Reading side-chain swaps in a minibinder against Pcc1

The starting design is a 67-residue minibinder that lays its first helix against a helix of the transcription factor Pcc1 from Harpellales, and pairs its first strand with a target strand through backbone hydrogen bonds.

Target sequence: MVSNQQIIVRIPFKENQFAKIAKNSLDADREPNSDKINRILQVENEILVATFTCESTKMLRTAVNAFFDMALVLSETFEAFG

Starting binder: MSEEEKEKKEVKEVVKMMVKKMKKLFKKLPNFAAIVEMKANGIPIFIEAKNKEELERKYKKILKRLQ

The predicted pose of the binder on its target:
Amino acid sequence: MVSNQQIIVRIPFKENQFAKIAKNSLDADREPNSDKINRILQVENEILVATFTCESTKMLRTAVNAFFDMALVLSETFEAFG
Amino acid sequence: MSEEEKEKKEVKEVVKMMVKKMKKLFKKLPNFAAIVEMKANGIPIFIEAKNKEELERKYKKILKRLQ
């Protein structure tokens, strides 16, 4: 029996505007293993919510790691504007 | 190593990676509060932390639980 694994990450940004920019930037950067990993990005107020679903915990780790790296880049960019 | 031990090790590696990344985000987003909810290999993990000290404390508790 194979169960899907799930990771939900919530990152509060300073404002709604930054969360929306982050979502749009990440939406443009397609998930390279999209046939096996489902990634859903949503904005709730100032919070970027990323939901990852995959059969493999190892693949989830890789996908979530890449998401955090991009979130760090975006946070540095927002710091320069803020 | 049993199958259960392998599964716990995989979960430990995911948590370790996330905690490392969240610590970096606290430096860039001073009002950052990371909320992570996961269910991996049948093991539920929930992390909510508003600073690095709280995050480290929760991380240590999770590691003890996964022994």

All structures and binding effects here are computed predictions, not laboratory measurements. Each mutant is made from and compared with the reference, the best design so far. Residues belong to the binder unless marked as the target's.

Problem: What does Ala49→Val do in the second strand?

Solution: It gives a predicted loss. Neither side chain keeps a contact with the target, so the interface offers no explanation.

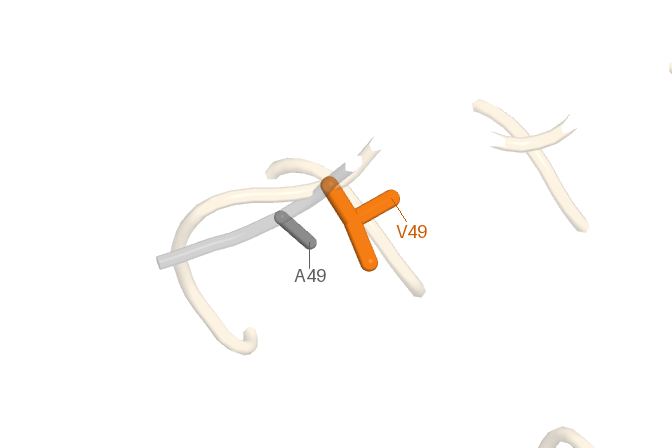
Ala49→Val, with the old side chain gray and the new orange; target residues, blue in other close-ups, are too distant to appear. Only one of the repeated predictions is pictured each time, with dashes for its possible hydrogen bonds; the text goes by what most predictions agree on, which may be fewer bonds.

Problem: How does Lys21→Gln fare in the first helix?

Solution: It is predicted to be neutral, and the reference keeps lysine. Both residues hydrogen-bond to target Asn65 and rest against target Phe68. The salt bridge to target Asp69 becomes a hydrogen bond, suggesting that a polar group can stand in for the charge.

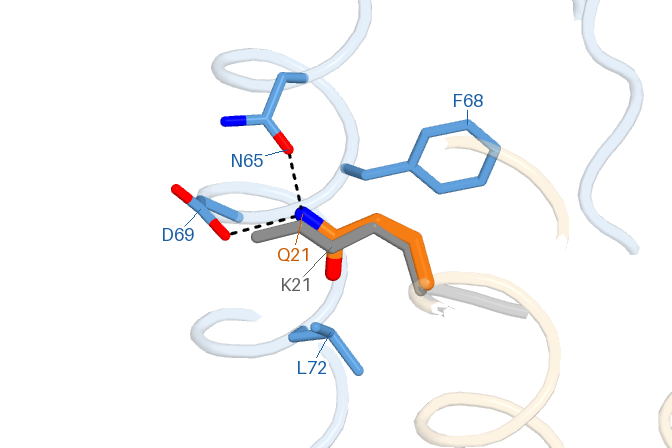
Lys21→Gln beside target Asn65, Phe68 and Asp69.

Problem: What follows from Val14→Ala/Met17→Leu/Val36→Ala, spanning helix and strand?

Solution: A large predicted loss follows, with no reliable binding pose. Val14 and Met17 originally lie against target Arg61, and Val36 against target Val9. Shrinking both valines may remove needed packing, though no swap is tested alone.

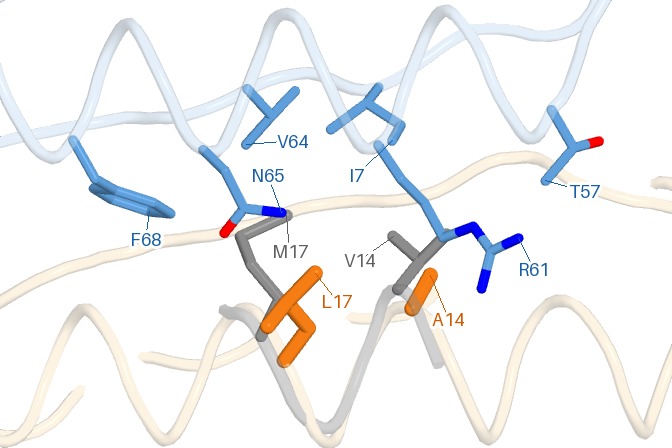
Val14→Ala/Met17→Leu near target Arg61, Val64 and Asn65.

Problem: What happens with Glu37→Val in the first strand?

Solution: It is predicted to be strongly deleterious. Valine touches target Ile7, but the backbone hydrogen bond to target Ile8 disappears, as does the one from Ile35 to target Arg10. Although valine generally suits strands, here it seems to disturb their pairing.

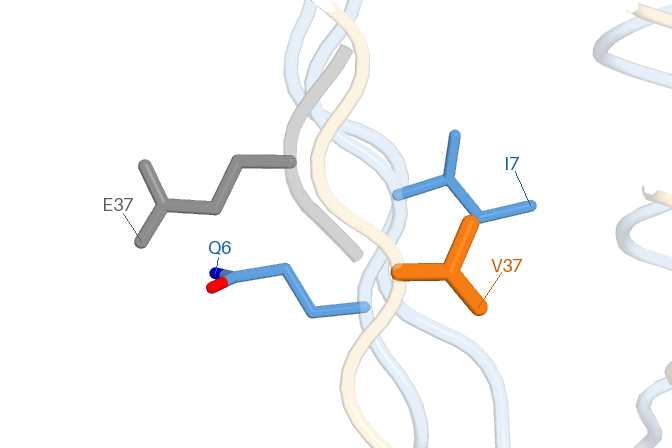
Glu37→Val near target Gln6 and Ile7, with the old binder laid onto the new pose.

Problem: How does the design respond to Met17→Arg/Glu37→Arg/Lys39→Arg?

Solution: The predicted loss is large, and the binder cannot be placed with confidence. In the reference, Met17 meets target Arg61 and Val64, while Glu37 and Lys39 bond to the target strand's backbone. Added positive charge near that arginine is one possible cause.

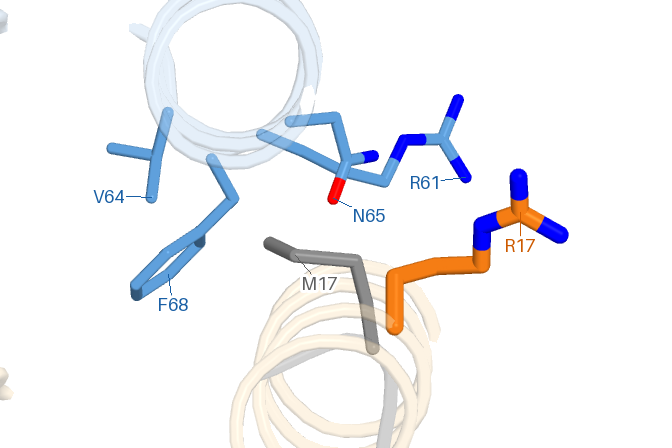
Met17→Arg beside target Arg61, Val64 and Asn65.

Problem: What about Met17→Gln/Phe32→Val/Lys39→His, in helix, loop and strand?

Solution: This mutant is predicted to be deleterious. Gln17 keeps target Arg61 but loses target Val64 and Asn65. Val32 only grazes target Pro12, where phenylalanine covers target Ile11 and Pro12. His39 preserves the backbone bond to target Gln6, so reduced nonpolar packing is a plausible reason.

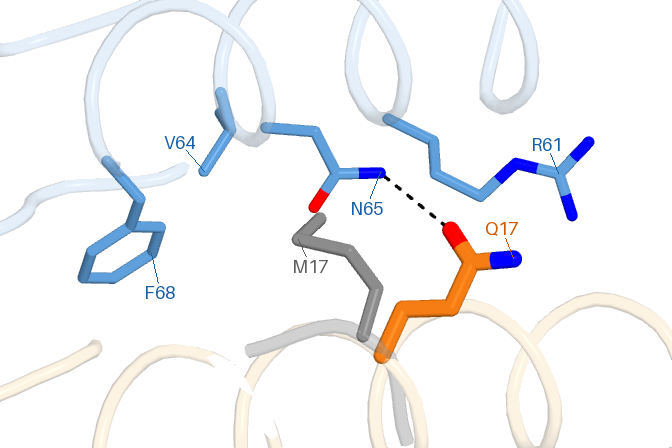
Met17→Gln with target Arg61, Val64 and Asn65.

Problem: What is the effect of Met38→Pro in the first strand?

Solution: The result is a large predicted loss, without a dependable pose. Methionine rests on target Ile7, between two residues that bond to the target backbone. Proline lacks an amide hydrogen and restricts the backbone, so it probably distorts the strand.

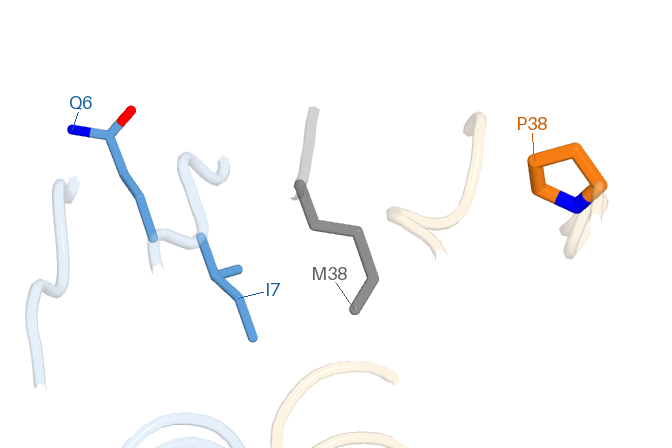
Met38→Pro laid onto the reference pose, near target Gln6 and Ile7.

Problem: What is the effect of Ala34→Leu, earlier in that strand?

Solution: The result is a predicted gain, and this mutant becomes the reference. Alanine hardly reaches target Arg10, whereas leucine settles against target Ile11, and Met18 picks up target Ile7. The longer nonpolar side chain apparently fills space that alanine leaves open.

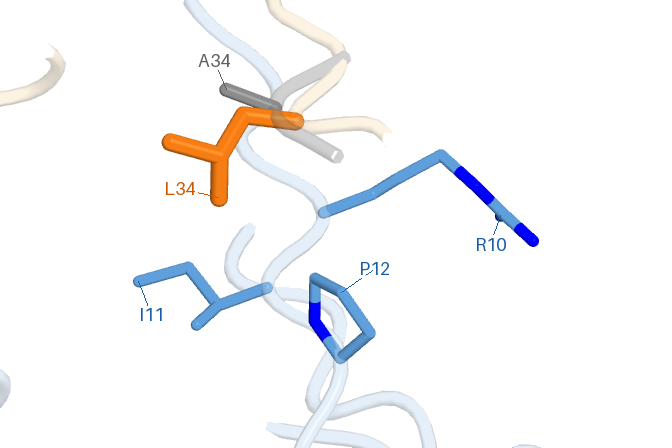
Ala34→Leu beside target Arg10, Ile11 and Pro12.

Problem: How does the first helix take Glu10→Tyr/Glu13→Ala/Met18→Arg?

Solution: The combination is predicted to be strongly deleterious, leaving the pose uncertain. The glutamates only skim the target, but Met18 sits among target Ile7, Val64 and Phe68. Burying a charge there is the likeliest problem, though it is not isolated.

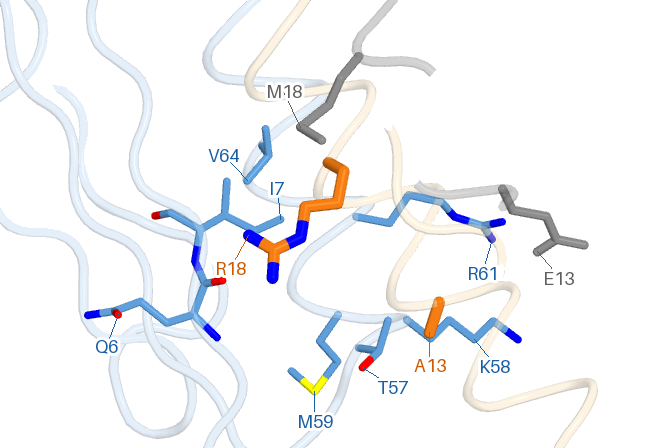
Glu13→Ala/Met18→Arg laid onto the reference pose, near target Ile7, Arg61 and Val64.

Problem: What comes of Leu29→Met/Ala33→Ser/Ile35→Val, where loop leads into strand?

Solution: It brings a predicted loss. Met29 adds target Ile11 and Phe13 to its contact with target Ser75, Ser33 stays marginal, and Val35 retains isoleucine's contacts with target Arg10. These contacts do not account for the decline.

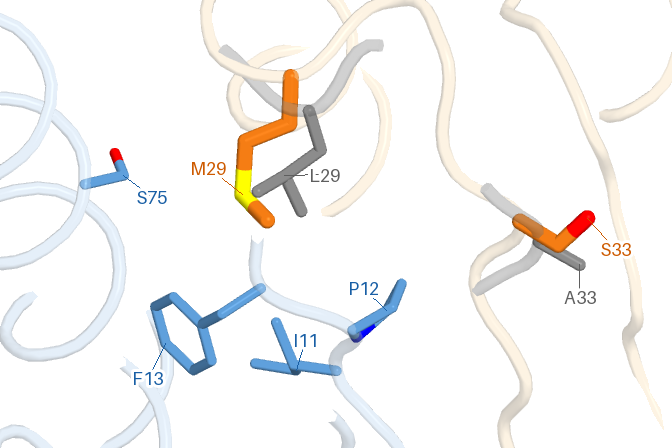
Leu29→Met/Ala33→Ser near target Ile11, Pro12, Phe13 and Ser75.

Problem: Where does Glu10→Arg/Met18→Leu/Val36→Thr lead?

Solution: It leads to a large predicted loss. Arg10 reaches target Thr57, but Leu18 gives up target Ile7 and Val64, keeping only target Phe68. The more polar Thr36 merely brushes target Val9. Thinner central packing may outweigh the contacts gained.

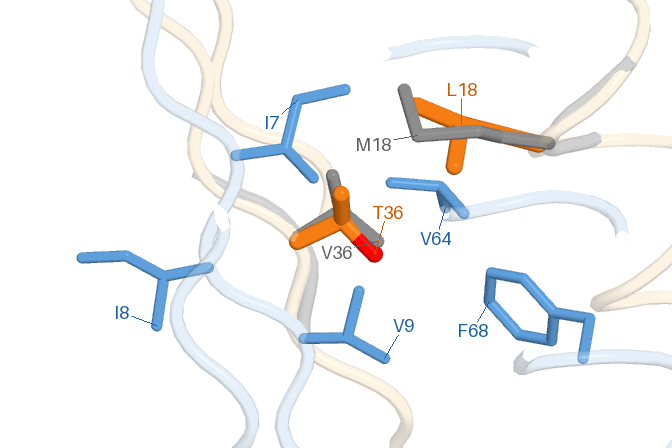
Met18→Leu/Val36→Thr among target Ile7, Val9, Val64 and Phe68.

Problem: How does Lys21→Leu/Met22→Phe/Val36→Ala compare with the reference?

Solution: It is predicted to be strongly deleterious. Leu21 still touches target Asn65 and Phe68 but cannot make lysine's hydrogen bond or salt bridge. Phe22 loses methionine's contact with target Phe68, and Ala36 scarcely reaches target Val9. Any of these could contribute.

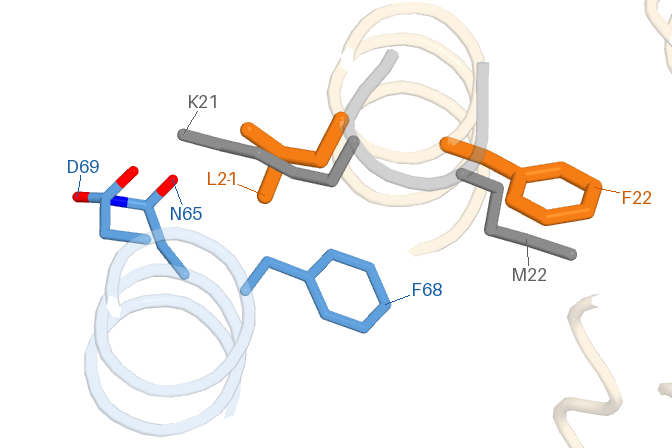
Lys21→Leu/Met22→Phe beside target Asn65, Phe68 and Asp69.

Problem: What does the helix swap Met22→Phe do alone?

Solution: By itself it causes a large predicted loss. Position 22 again lets go of target Phe68, while Leu34 loses target Ile11 and Val36 loses target Val9. The rigid ring probably fits poorly where flexible methionine sits, unsettling the binder's strand as well.

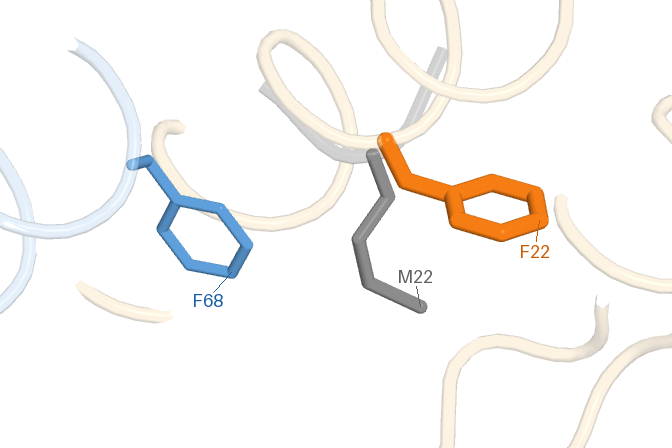
Met22→Phe with target Phe68.

Problem: What results from Glu13→Asp/Phe32→Leu/Ile35→Met, in helix, loop and strand?

Solution: The set is predicted to be beneficial and joins Leu34 in the reference. Asp13 still only grazes target Arg61, Leu32 keeps target Pro12, and Met35 keeps both the packing and the backbone bond with target Arg10. The unchanged contacts neither explain the gain nor single out a swap.

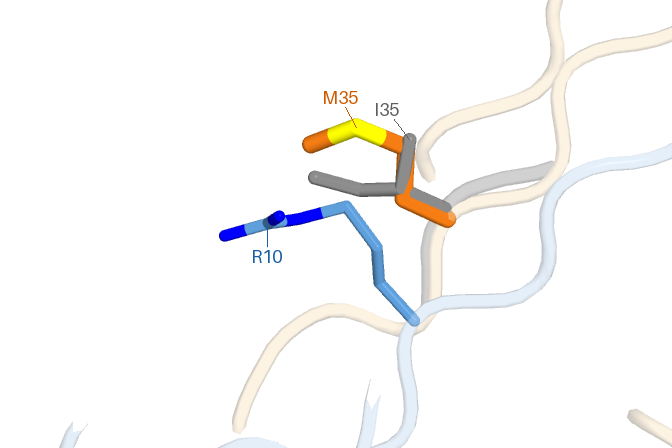
Ile35→Met with target Arg10.

Problem: How does Val14→Tyr/Leu25→Phe/Met35→Gly turn out?

Solution: It shows a large predicted loss. Tyr14 reaches beyond target Arg61 to target Ile7 and Thr57, and Phe25 trades target Phe68 for target Ile11. Gly35 keeps its backbone bond but has no side chain to lay against target Arg10. The rings may crowd the helix, or glycine may loosen the strand.

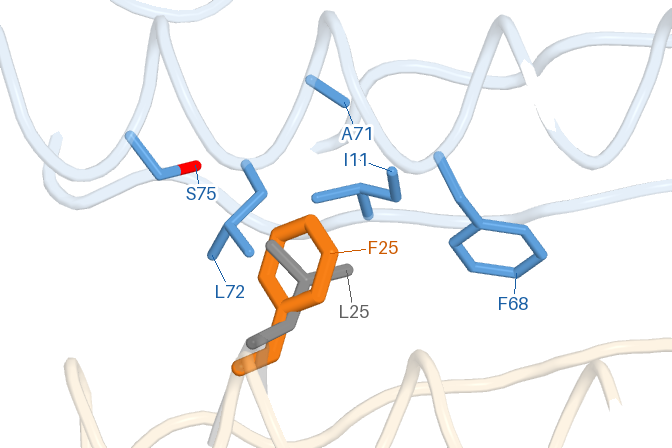
Leu25→Phe among target Ile11, Phe68 and Leu72.

Problem: What should we expect from Lys21→Trp/Leu34→Asp/Val36→Ile?

Solution: This mutant is predicted to be strongly deleterious. Trp21 spreads along the target helix but forfeits the salt bridge to target Asp69. Asp34 loses leucine's packing against target Ile11 and Pro12, and Ile36 loses target Val9. A carboxylate is probably costly in such nonpolar surroundings, though the other swaps may matter too.

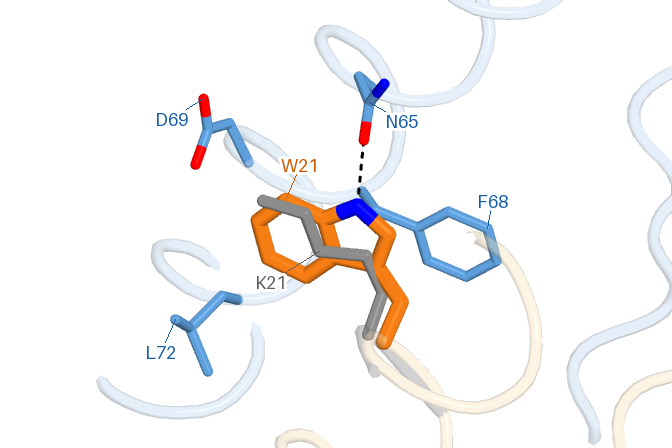
Lys21→Trp beside target Asn65, Phe68, Asp69 and Leu72.

Problem: What does Val14→Gln/Met38→Tyr/Lys39→Arg do?

Solution: It produces a large predicted loss, and no trustworthy pose emerges. In the reference, these positions meet target Arg61, Ile7 and Gln6, respectively. All three side chains grow, so crowding is possible, but the cause remains unresolved.

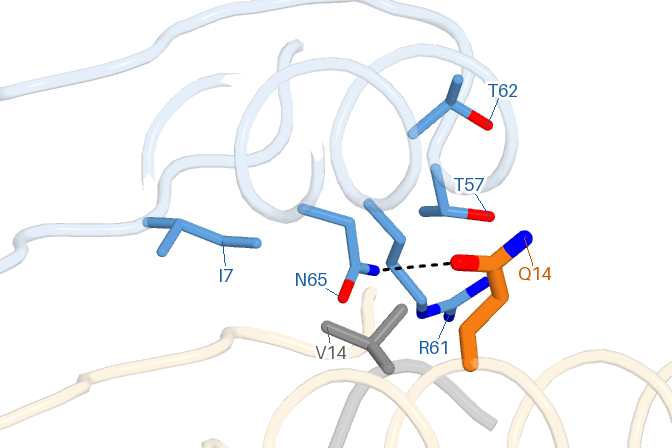
Val14→Gln near target Ile7, Thr57 and Arg61.

The best design overall carries Glu13→Asp/Phe32→Leu/Ala34→Leu/Ile35→Met. It shows a large predicted gain over the start, with a confidently modelled interface.

Final binder: MSEEEKEKKEVKDVVKMMVKKMKKLFKKLPNLALMVEMKANGIPIFIEAKNKEELERKYKKILKRLQ

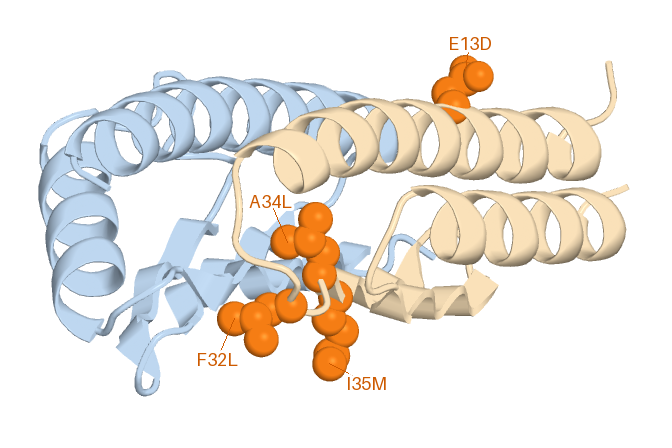
The final complex, with the target pale blue, the binder pale orange and the side chains that differ from the start as orange spheres.

The predictions favor a binder strand whose positions 35, 37 and 39 pair with the backbone of target Arg10, Ile8 and Gln6. Between and beside these bonds, nonpolar Leu34, Val36 and Met38 cover target Ile11, Val9 and Ile7. Leucine at 34 is the only swap with a predicted gain on its own; Asp13, Leu32 and Met35 are favored as a group.

On the helix, the predictions favor keeping compact Val14 against target Arg61, flexible methionines at 17, 18 and 22 around target Val64 and Phe68, and Leu25 against target Phe68 and Leu72. Position 21 suits lysine or glutamine, which offer polar bonds to target Asn65 and Asp69.

They argue directly against phenylalanine at 22, valine at 37 or 49, and proline at 38. Less certainly, because the swaps come in groups, they disfavor charge at 17, 18 or 34 and the tested replacements of Val14 and Val36. Extra contacts alone are a poor guide: both predicted gains preserve the strand pairing together with the central nonpolar packing.